Client: Which surface of the target, a bacterial glycerol-3-phosphate cytidylyltransferase, does this minibinder cover?

Target: MKKVITYGTFDLLHPGHIHLLRRARALGDYLIVGVSTDDFNHKKNKNAFHNYADRRTIVEAIRYVDQVIPETSWEQKPDDILTYDIDIFVMGDDWRGQFDDLKTYCDVVYLPRTTGISTSKIKKSHLF

Starting binder: GVSEEEYDKRFEELFAMLREKGFSDKKKVKASVDLMVNFIEKYGDNPTEEELDDLKAEFEKKLQ

Structure prediction before any mutation:
């Protein structure tokens, strides 16, 4: 069983969030999502419109998500990877490179915010 | 199809409707979120305004 993990606040769920979770789930067999607690968002200088309980409830309802855990710190990710036996760590492409230190623990994959329209255009142009 | 900004706004409106009804009925929450996920799987990134209007109508029925 390949386990995938990703993290985020997931405050105002847009189609891009759903695409990200679908693509993350497709990399493996089980998707864990770390949802930022209200306290952790305050440490990150972020204001969410919805509290943690509501954000967790929505993310748990998304069929691509198998398990939700709290994200309480920047430092928890290596511990989570070991504790949950994670094979693939996923973040949005906005974060590219910033989690590469996790490559000593598992595969690290950055996914685009959209469904890869620009990647598809590049591949098509190389065929001609 | 609608712009990315309009798509995002339309989804924000749907989640606001769900939040106003409350999250205590987990089955309604799950059913409502499934409508949104099914919509994305069917129409992808470029739905029309009419398709989004139909989704909103289904969402309203689900929440009653």
């Amino acid at each position: 069983m390949k386990k995938v993990i990703t993290y985020g606040t997931f405050d105002l769920l847009h189609p891009g969030h759903i695409h990200l979770l679908r693509r993350a789930r497709a990399l493996g067999d089980y998707l864990i999502v770390g949802v930022s607690t209200d306290d952790f968002n305050h440490k990150k200088n972020k204001n969410a419109f919805h509290n943690y309980a509501d954000r967790r409830t929505i993310v748990e309802a998304i069929r691509y998500v198998d398990q939700v855990i709290p994200e309480t710190s920047w430092e928890q990710k290596p511990d989570d990877i070991l504790t949950y036996d994670i094979d693939i760590f996923v973040m949005g492409d906005d974060w590219r490179g910033q989690f590469d230190d996790l490559k000593t623990y598992c595969d690290v994959v950055y996914l685009p915010r959209t469904t890869g329209i620009s990647t598809s255009k590049i591949k098509k142009s190389h065929l001609f | 199809g609608v712009s990315e900004e309009e798509y995002d706004k339309r989804f924000e409106e749907l989640f606001a409707m769900l939040r106003e009804k409350g999250f205590s009925d987990k089955k309604k929450v799950k059913a409502s979120v499934d409508l949104m996920v099914n919509f994305i799987e069917k129409y992808g990134d470029n739905p029309t305004e009419e398709e989004l209007d139909d989704l909103k109508a289904e969402f309203e029925k689900k929440l009653q």

Consultant: Its two helices cover a patch of target helices and loops. One stretch runs from Leu12 to His19, and another from His50 to Tyr64, mixing hydrophobic side chains with the charged Asp54 and Arg63. All structures and outcomes here come from computer prediction, not from experiment. Swaps always name binder residues, and each mutant is compared with the working design, the best so far.

Client: How does Val29Ala/Val33Ala, in the second helix, fare?

Consultant: It ranks about the same, so the starting binder remains the working design. Position 29 only grazes the target either way, and Ala33 still reaches target Ala61 and Ile62. The extra bulk of valine seems dispensable.

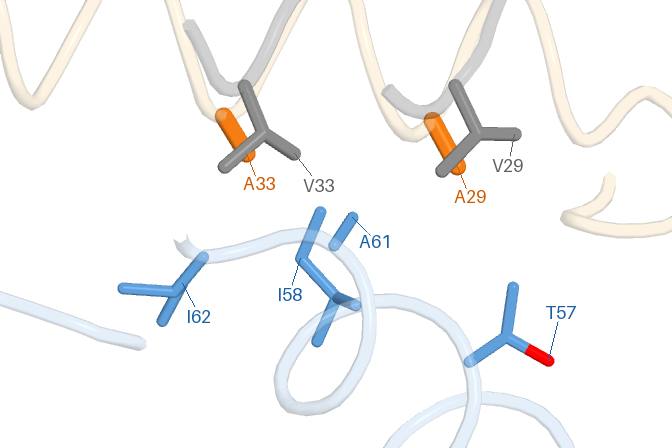
Val29Ala and Val33Ala beside target Thr57, Ile58, Ala61 and Ile62, with old side chains gray, new ones orange and target residues blue. The close-ups each come from a single predicted structure, whose polar contacts are dashed; the text goes by what most predictions agree on, which may be fewer bonds.

Client: What about Asp34Glu, in the same helix?

Consultant: That ranks worse. The longer acid keeps the salt bridge to target Arg63, while binder Glu12 and Ile40 lose touch with target Leu12 and His19. The added length may shift the fit, though the local contacts show no fault.

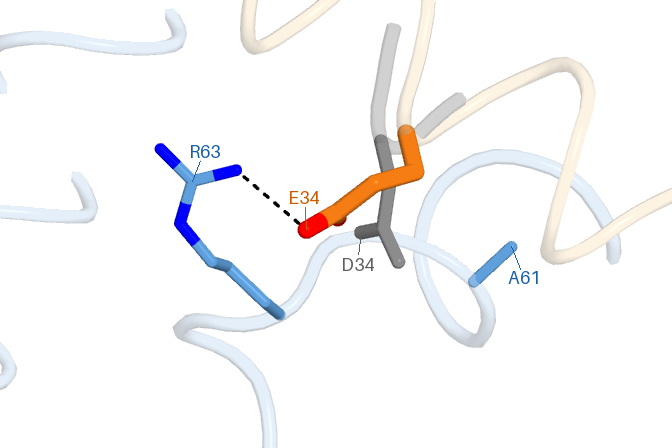
Asp34Glu with target Ala61 and Arg63.

Client: And Asp8Phe/Arg19Leu, in the first helix?

Consultant: The ranking holds about level. Phe8 extends from target His14 to Pro15, Ile117 and Ser118. Leu19 gives up the salt bridge to target Asp54 but reaches Ile58. Gains and losses may cancel, and neither swap is kept.

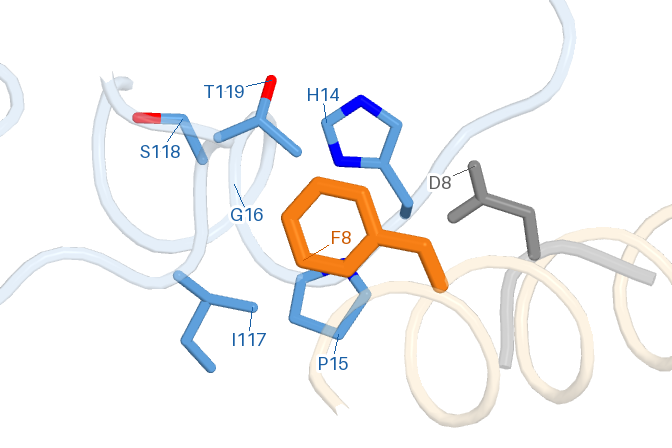
Asp8Phe with target His14, Pro15, Gly16, Ile117, Ser118 and Thr119.

Client: What does Phe23Asn/Lys30Tyr do?

Consultant: It is expected to hurt. Phe23, in the loop between the helices, covers target Asp54, Thr57 and Ile58, whereas asparagine just brushes Asp54. Position 30 moves its backbone hydrogen bond from target Ala61 to Glu60. Losing the ring is a plausible cause, but the swaps aren't separated.

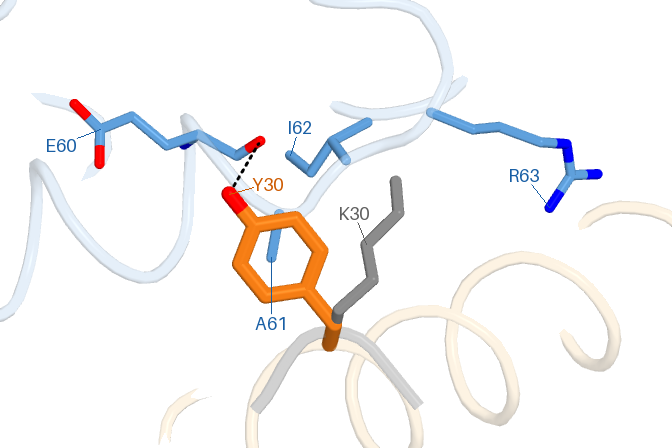
Lys30Tyr with target Glu60, Ala61, Ile62 and Arg63.

Client: How about Glu41Arg/Asp45Leu?

Consultant: This mutant ranks far worse. Glu41, in the second helix, pairs with target Arg63 and hydrogen-bonds to Tyr64. Arginine instead brings positive charge close to target Arg22 and Arg63, so repulsion is likely. Leu45, in the loop beyond, also forfeits a hydrogen bond to target His19.

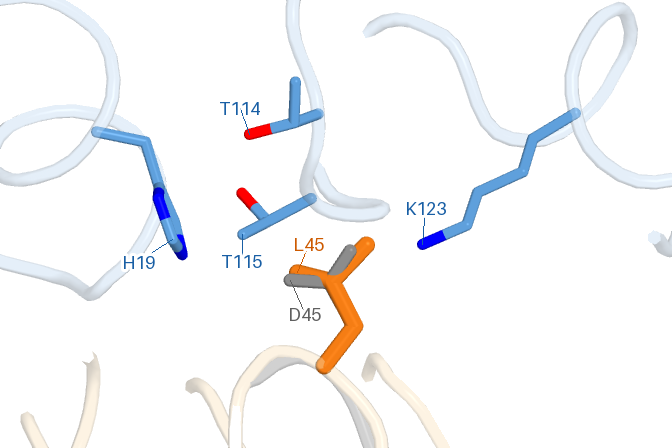
Asp45Leu with target His19, Thr114, Thr115 and Lys123, the old binder overlaid on the new pose.

Client: What comes of Tyr7Trp, in the first helix?

Consultant: It ranks about even and isn't adopted. Tryptophan keeps target Pro15, adds His14 and hydrogen-bonds to the Leu13 backbone. But binder residues 8, 11 and 12 lose contacts nearby, so the larger ring may just take over from its neighbors.

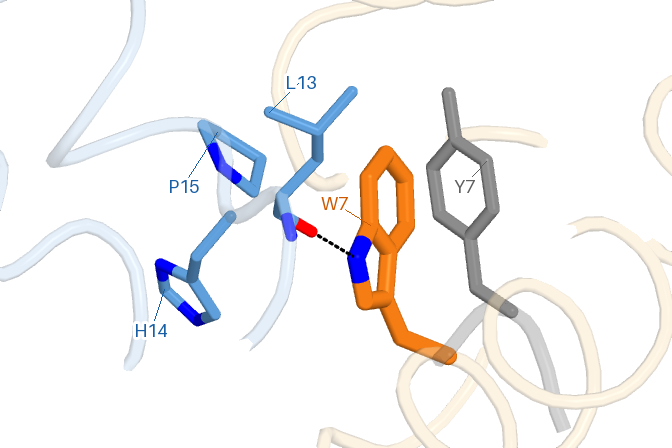
Tyr7Trp with target Leu13, His14 and Pro15.

Client: And Phe11Met/Arg19Leu?

Consultant: The pair underperforms in silico. Phe11 rests against target Pro15, while the flexible methionine only skims Leu13. Leu19 again cannot pair with target Asp54, and the binder's salt bridges to Arg63 disappear too. Arg19Leu was tolerated alongside Asp8Phe, which casts suspicion on Met11 without proving it responsible.

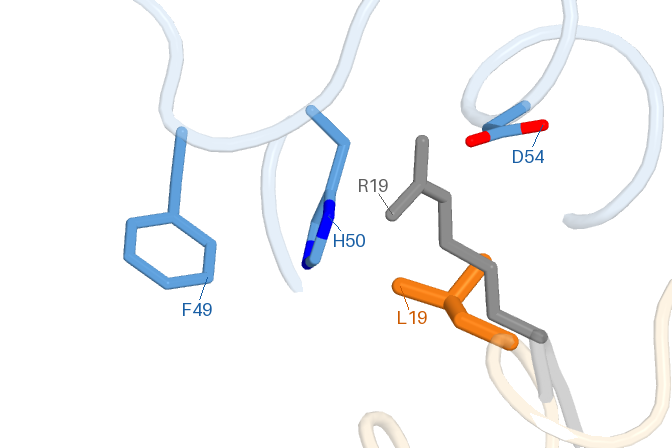
Arg19Leu with target Phe49, His50 and Asp54.

Client: What about Phe11Met/Phe23Gly?

Consultant: It ranks worse. Neither new residue holds a lasting contact, so the rings' cover of target Pro15 and of Asp54, Thr57 and Ile58 is gone. Glycine may also loosen the loop. Either loss could account for the drop.

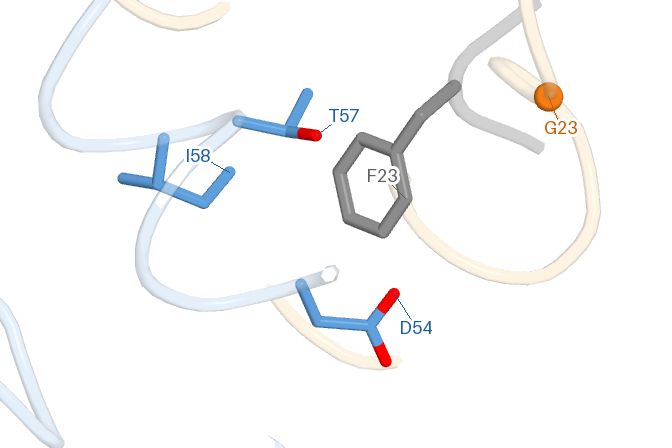
Phe23Gly with target Asp54, Thr57 and Ile58.

Client: How does Asp8Tyr/Phe15Glu compare?

Consultant: There is little change in rank, and the working design stays. Tyr8 moves from target His14 to Pro15. Position 15, in the first helix, leaves target Ile58 for Leu12 and Leu13, hydrogen-bonding to the Leu13 backbone. A polar side chain appears acceptable there.

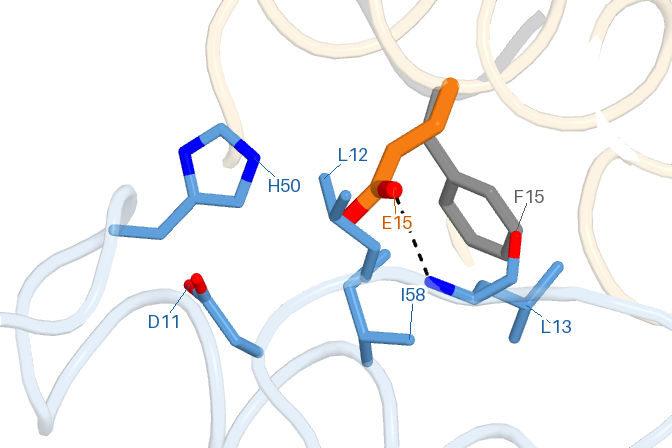
Phe15Glu with target Asp11, Leu12, Leu13, His50 and Ile58.

Client: And Arg19Thr/Val33Leu?

Consultant: That is expected to hurt. Threonine still meets target His50 but has no charge to offer Asp54. Leu33 keeps target Ala61 and exchanges Ile62 for Ile58. Since alanine was tolerated at 33, leucine may be too bulky, though the lost salt bridge could also matter.

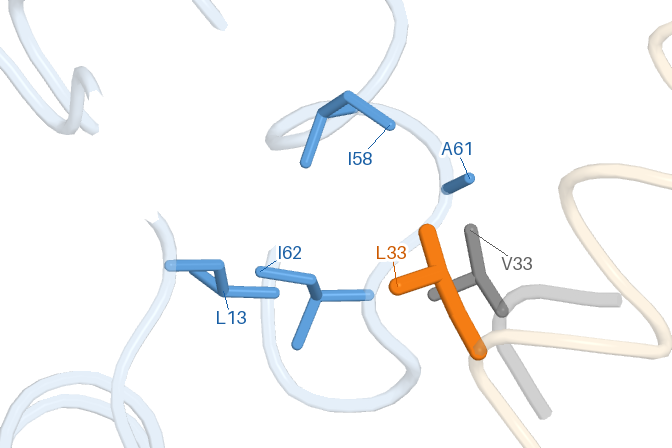
Val33Leu with target Leu13, Ile58, Ala61 and Ile62.

Client: What happens with Val37Tyr/Ile40Val, in the second helix?

Consultant: It underperforms in silico by a wide margin. Position 37 still touches target Ile18, Arg63 and Tyr64, and position 40 still touches Pro15, Ile18 and His19. Binder Arg19 loses its salt bridge, but the contacts don't explain so large a fall. Tyrosine might crowd the site, or valine underfill it.

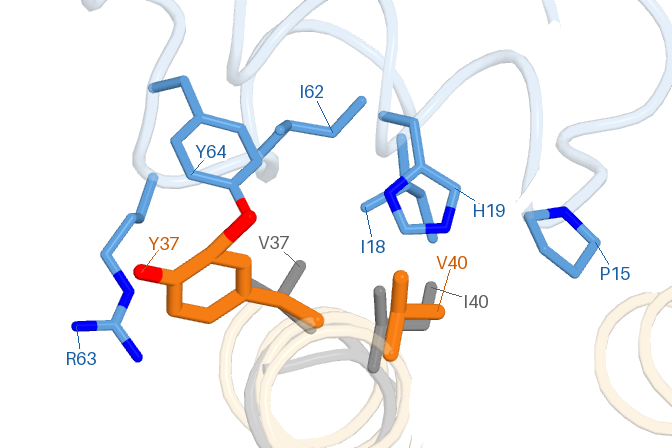
Val37Tyr and Ile40Val with target Pro15, Ile18, His19, Ile62, Arg63 and Tyr64.

Client: How about Phe15Glu/Asn38Asp?

Consultant: This one ranks better and becomes the working design. Glu15 again trades target Ile58 for a hydrogen bond to the Leu13 backbone. In the second helix, Asp38 turns a hydrogen bond with target Arg63 into a salt bridge. That charge match is an appealing explanation, given Glu15's neutral showing with Tyr8, but neither swap appears alone.

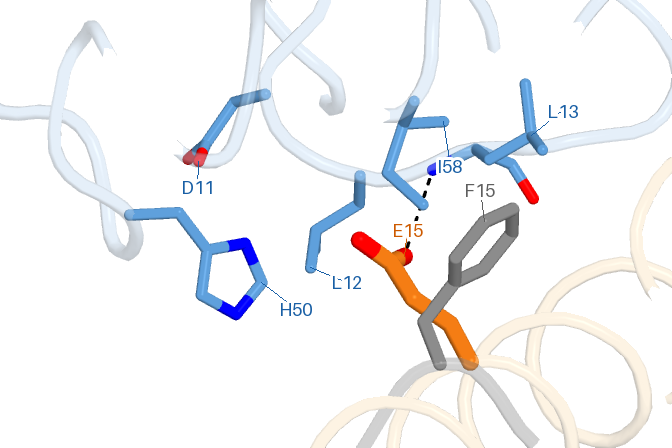
Phe15Glu with target Asp11, Leu12, Leu13, His50 and Ile58.

Client: What does Asp8Phe/Asp45Trp do on that background?

Consultant: It ranks worse. Asp8 now forms a salt bridge with target Lys121, which phenylalanine cannot make. Trp45 spreads over target Pro15, Gly16, His19, Thr115 and Gly116, but binder Glu12 loses its hold on His14. The new surface apparently fails to repay the lost polar contacts.

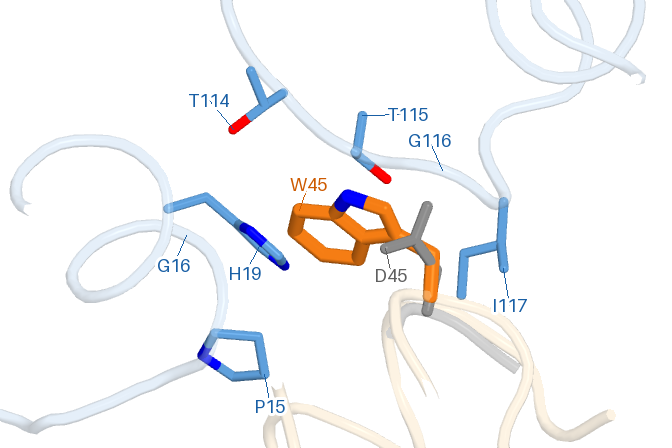
Asp45Trp with target Pro15, Gly16, His19, Thr114, Thr115, Gly116 and Ile117.

Client: And Asp8Phe/Arg19Leu on this working design?

Consultant: Here it underperforms in silico, although it was neutral before. The salt bridges to target Lys121 and Asp54 both go, as does a hydrogen bond from position 19 to His50. Phe8 now reaches only target His14, so it probably compensates less than it did earlier.

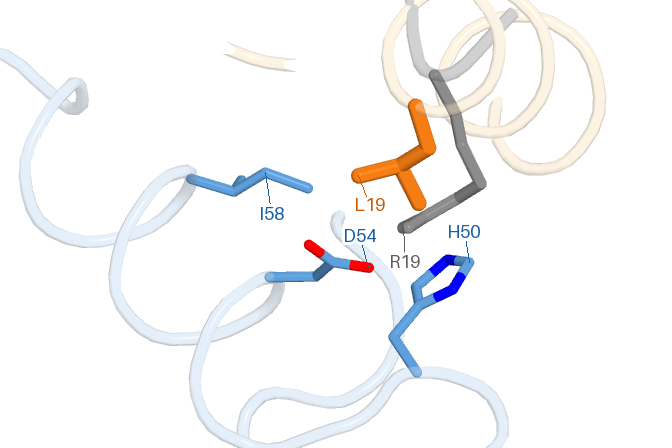
Arg19Leu with target His50, Asp54 and Ile58.

Client: What about Glu12Lys/Asp45Trp?

Consultant: It outperforms the working design in silico and replaces it. In the first helix, Lys12 leaves target His14 and lies along Leu12 and Phe49. Trp45 gives up aspartate's hydrogen bond to target His19 and settles against His14 and Pro15, while binder Glu15 gains a hydrogen bond to His50. Perhaps lysine frees His14 for the ring. Trp45 was in a losing pair earlier, so the credit belongs to the combination.

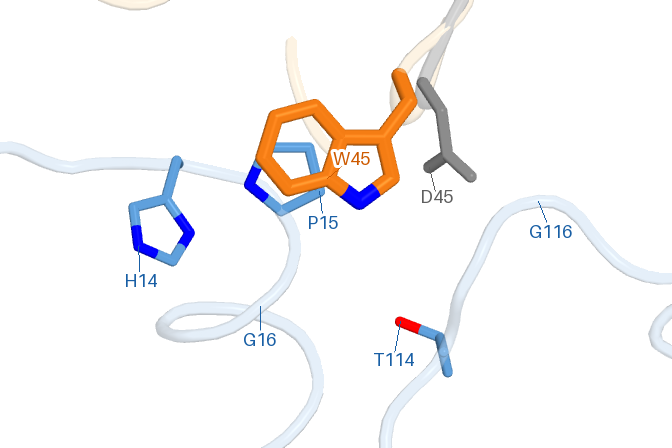
Asp45Trp with target His14, Pro15, Gly16, Thr114 and Gly116, the old binder overlaid on the new pose.

Client: How does Glu15His fare?

Consultant: It is expected to help, and is carried forward. Histidine keeps glutamate's hydrogen bonds to target His50 and the Leu13 backbone, and its ring extends contact from Leu12 to Leu13, Phe49 and His50. This lone swap suggests the site suits a side chain combining a flat ring with hydrogen bonding, where phenylalanine and glutamate each supply only one.

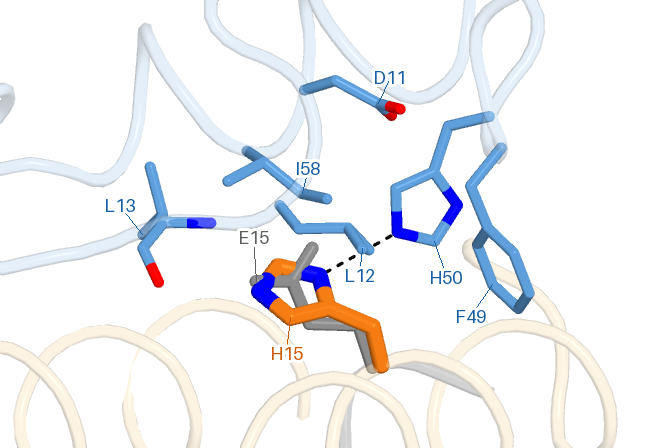
Glu15His with target Asp11, Leu12, Leu13, Phe49, His50 and Ile58.

Client: And His15Glu/Lys42Glu?

Consultant: That ranks worse. Glu15 retains the hydrogen bonds but loses the ring's contact with target Leu13, Phe49 and His50. Position 42, in the second helix, stays clear of the target either way, so undoing the histidine is the likely cause.

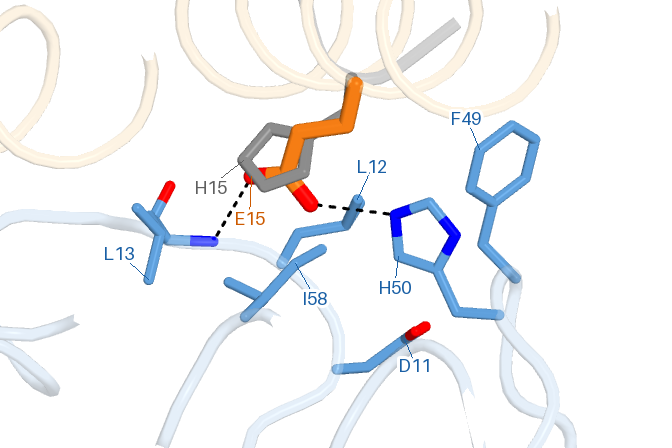
His15Glu with target Asp11, Leu12, Leu13, Phe49, His50 and Ile58.

Client: Which design comes out on top?

Consultant: The one carrying Glu12Lys/Phe15His/Asn38Asp/Asp45Trp. It ranks far better than the start, and its interface is predicted with confidence.

Final binder: GVSEEEYDKRFKELHAMLREKGFSDKKKVKASVDLMVDFIEKYGWNPTEEELDDLKAEFEKKLQ

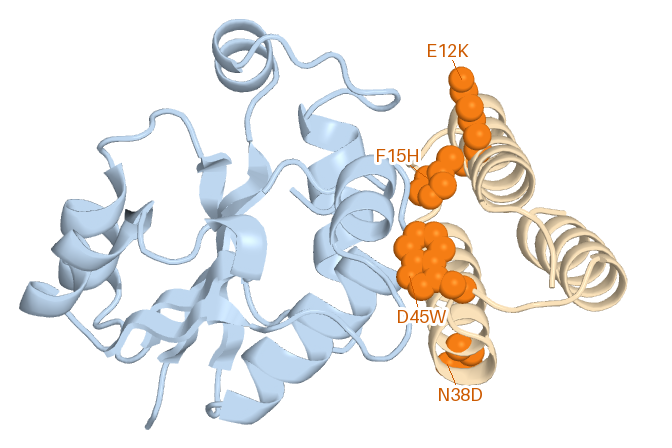
The whole final complex, with the target pale blue, the binder pale orange and side chains that differ from the start as orange spheres.

Client: So what does this target want from a binder?

Consultant: The predictions favor histidine at binder position 15, nestled among target Leu12, Leu13, Phe49 and His50. They favor acids at 38 and 41, facing target Arg63 and Arg22, and Lys12 together with Trp45, whose ring covers target His14 and Pro15. The hydrophobic contacts come from Phe23 over target Thr57 and Ile58, a small residue at 33 against Ala61 and Ile62, and Val37 and Ile40 around Ile18.

They disfavor positive charge near the target's arginines, lengthening Asp34, and resizing 37 and 40 together. Pairs that remove Phe11 or Phe23 also rank worse, as do most that replace Arg19, and aromatic rings at 8 bring no predicted gain. Much of this rests on paired swaps, so the preference for histidine at 15 is the most clearly isolated gain.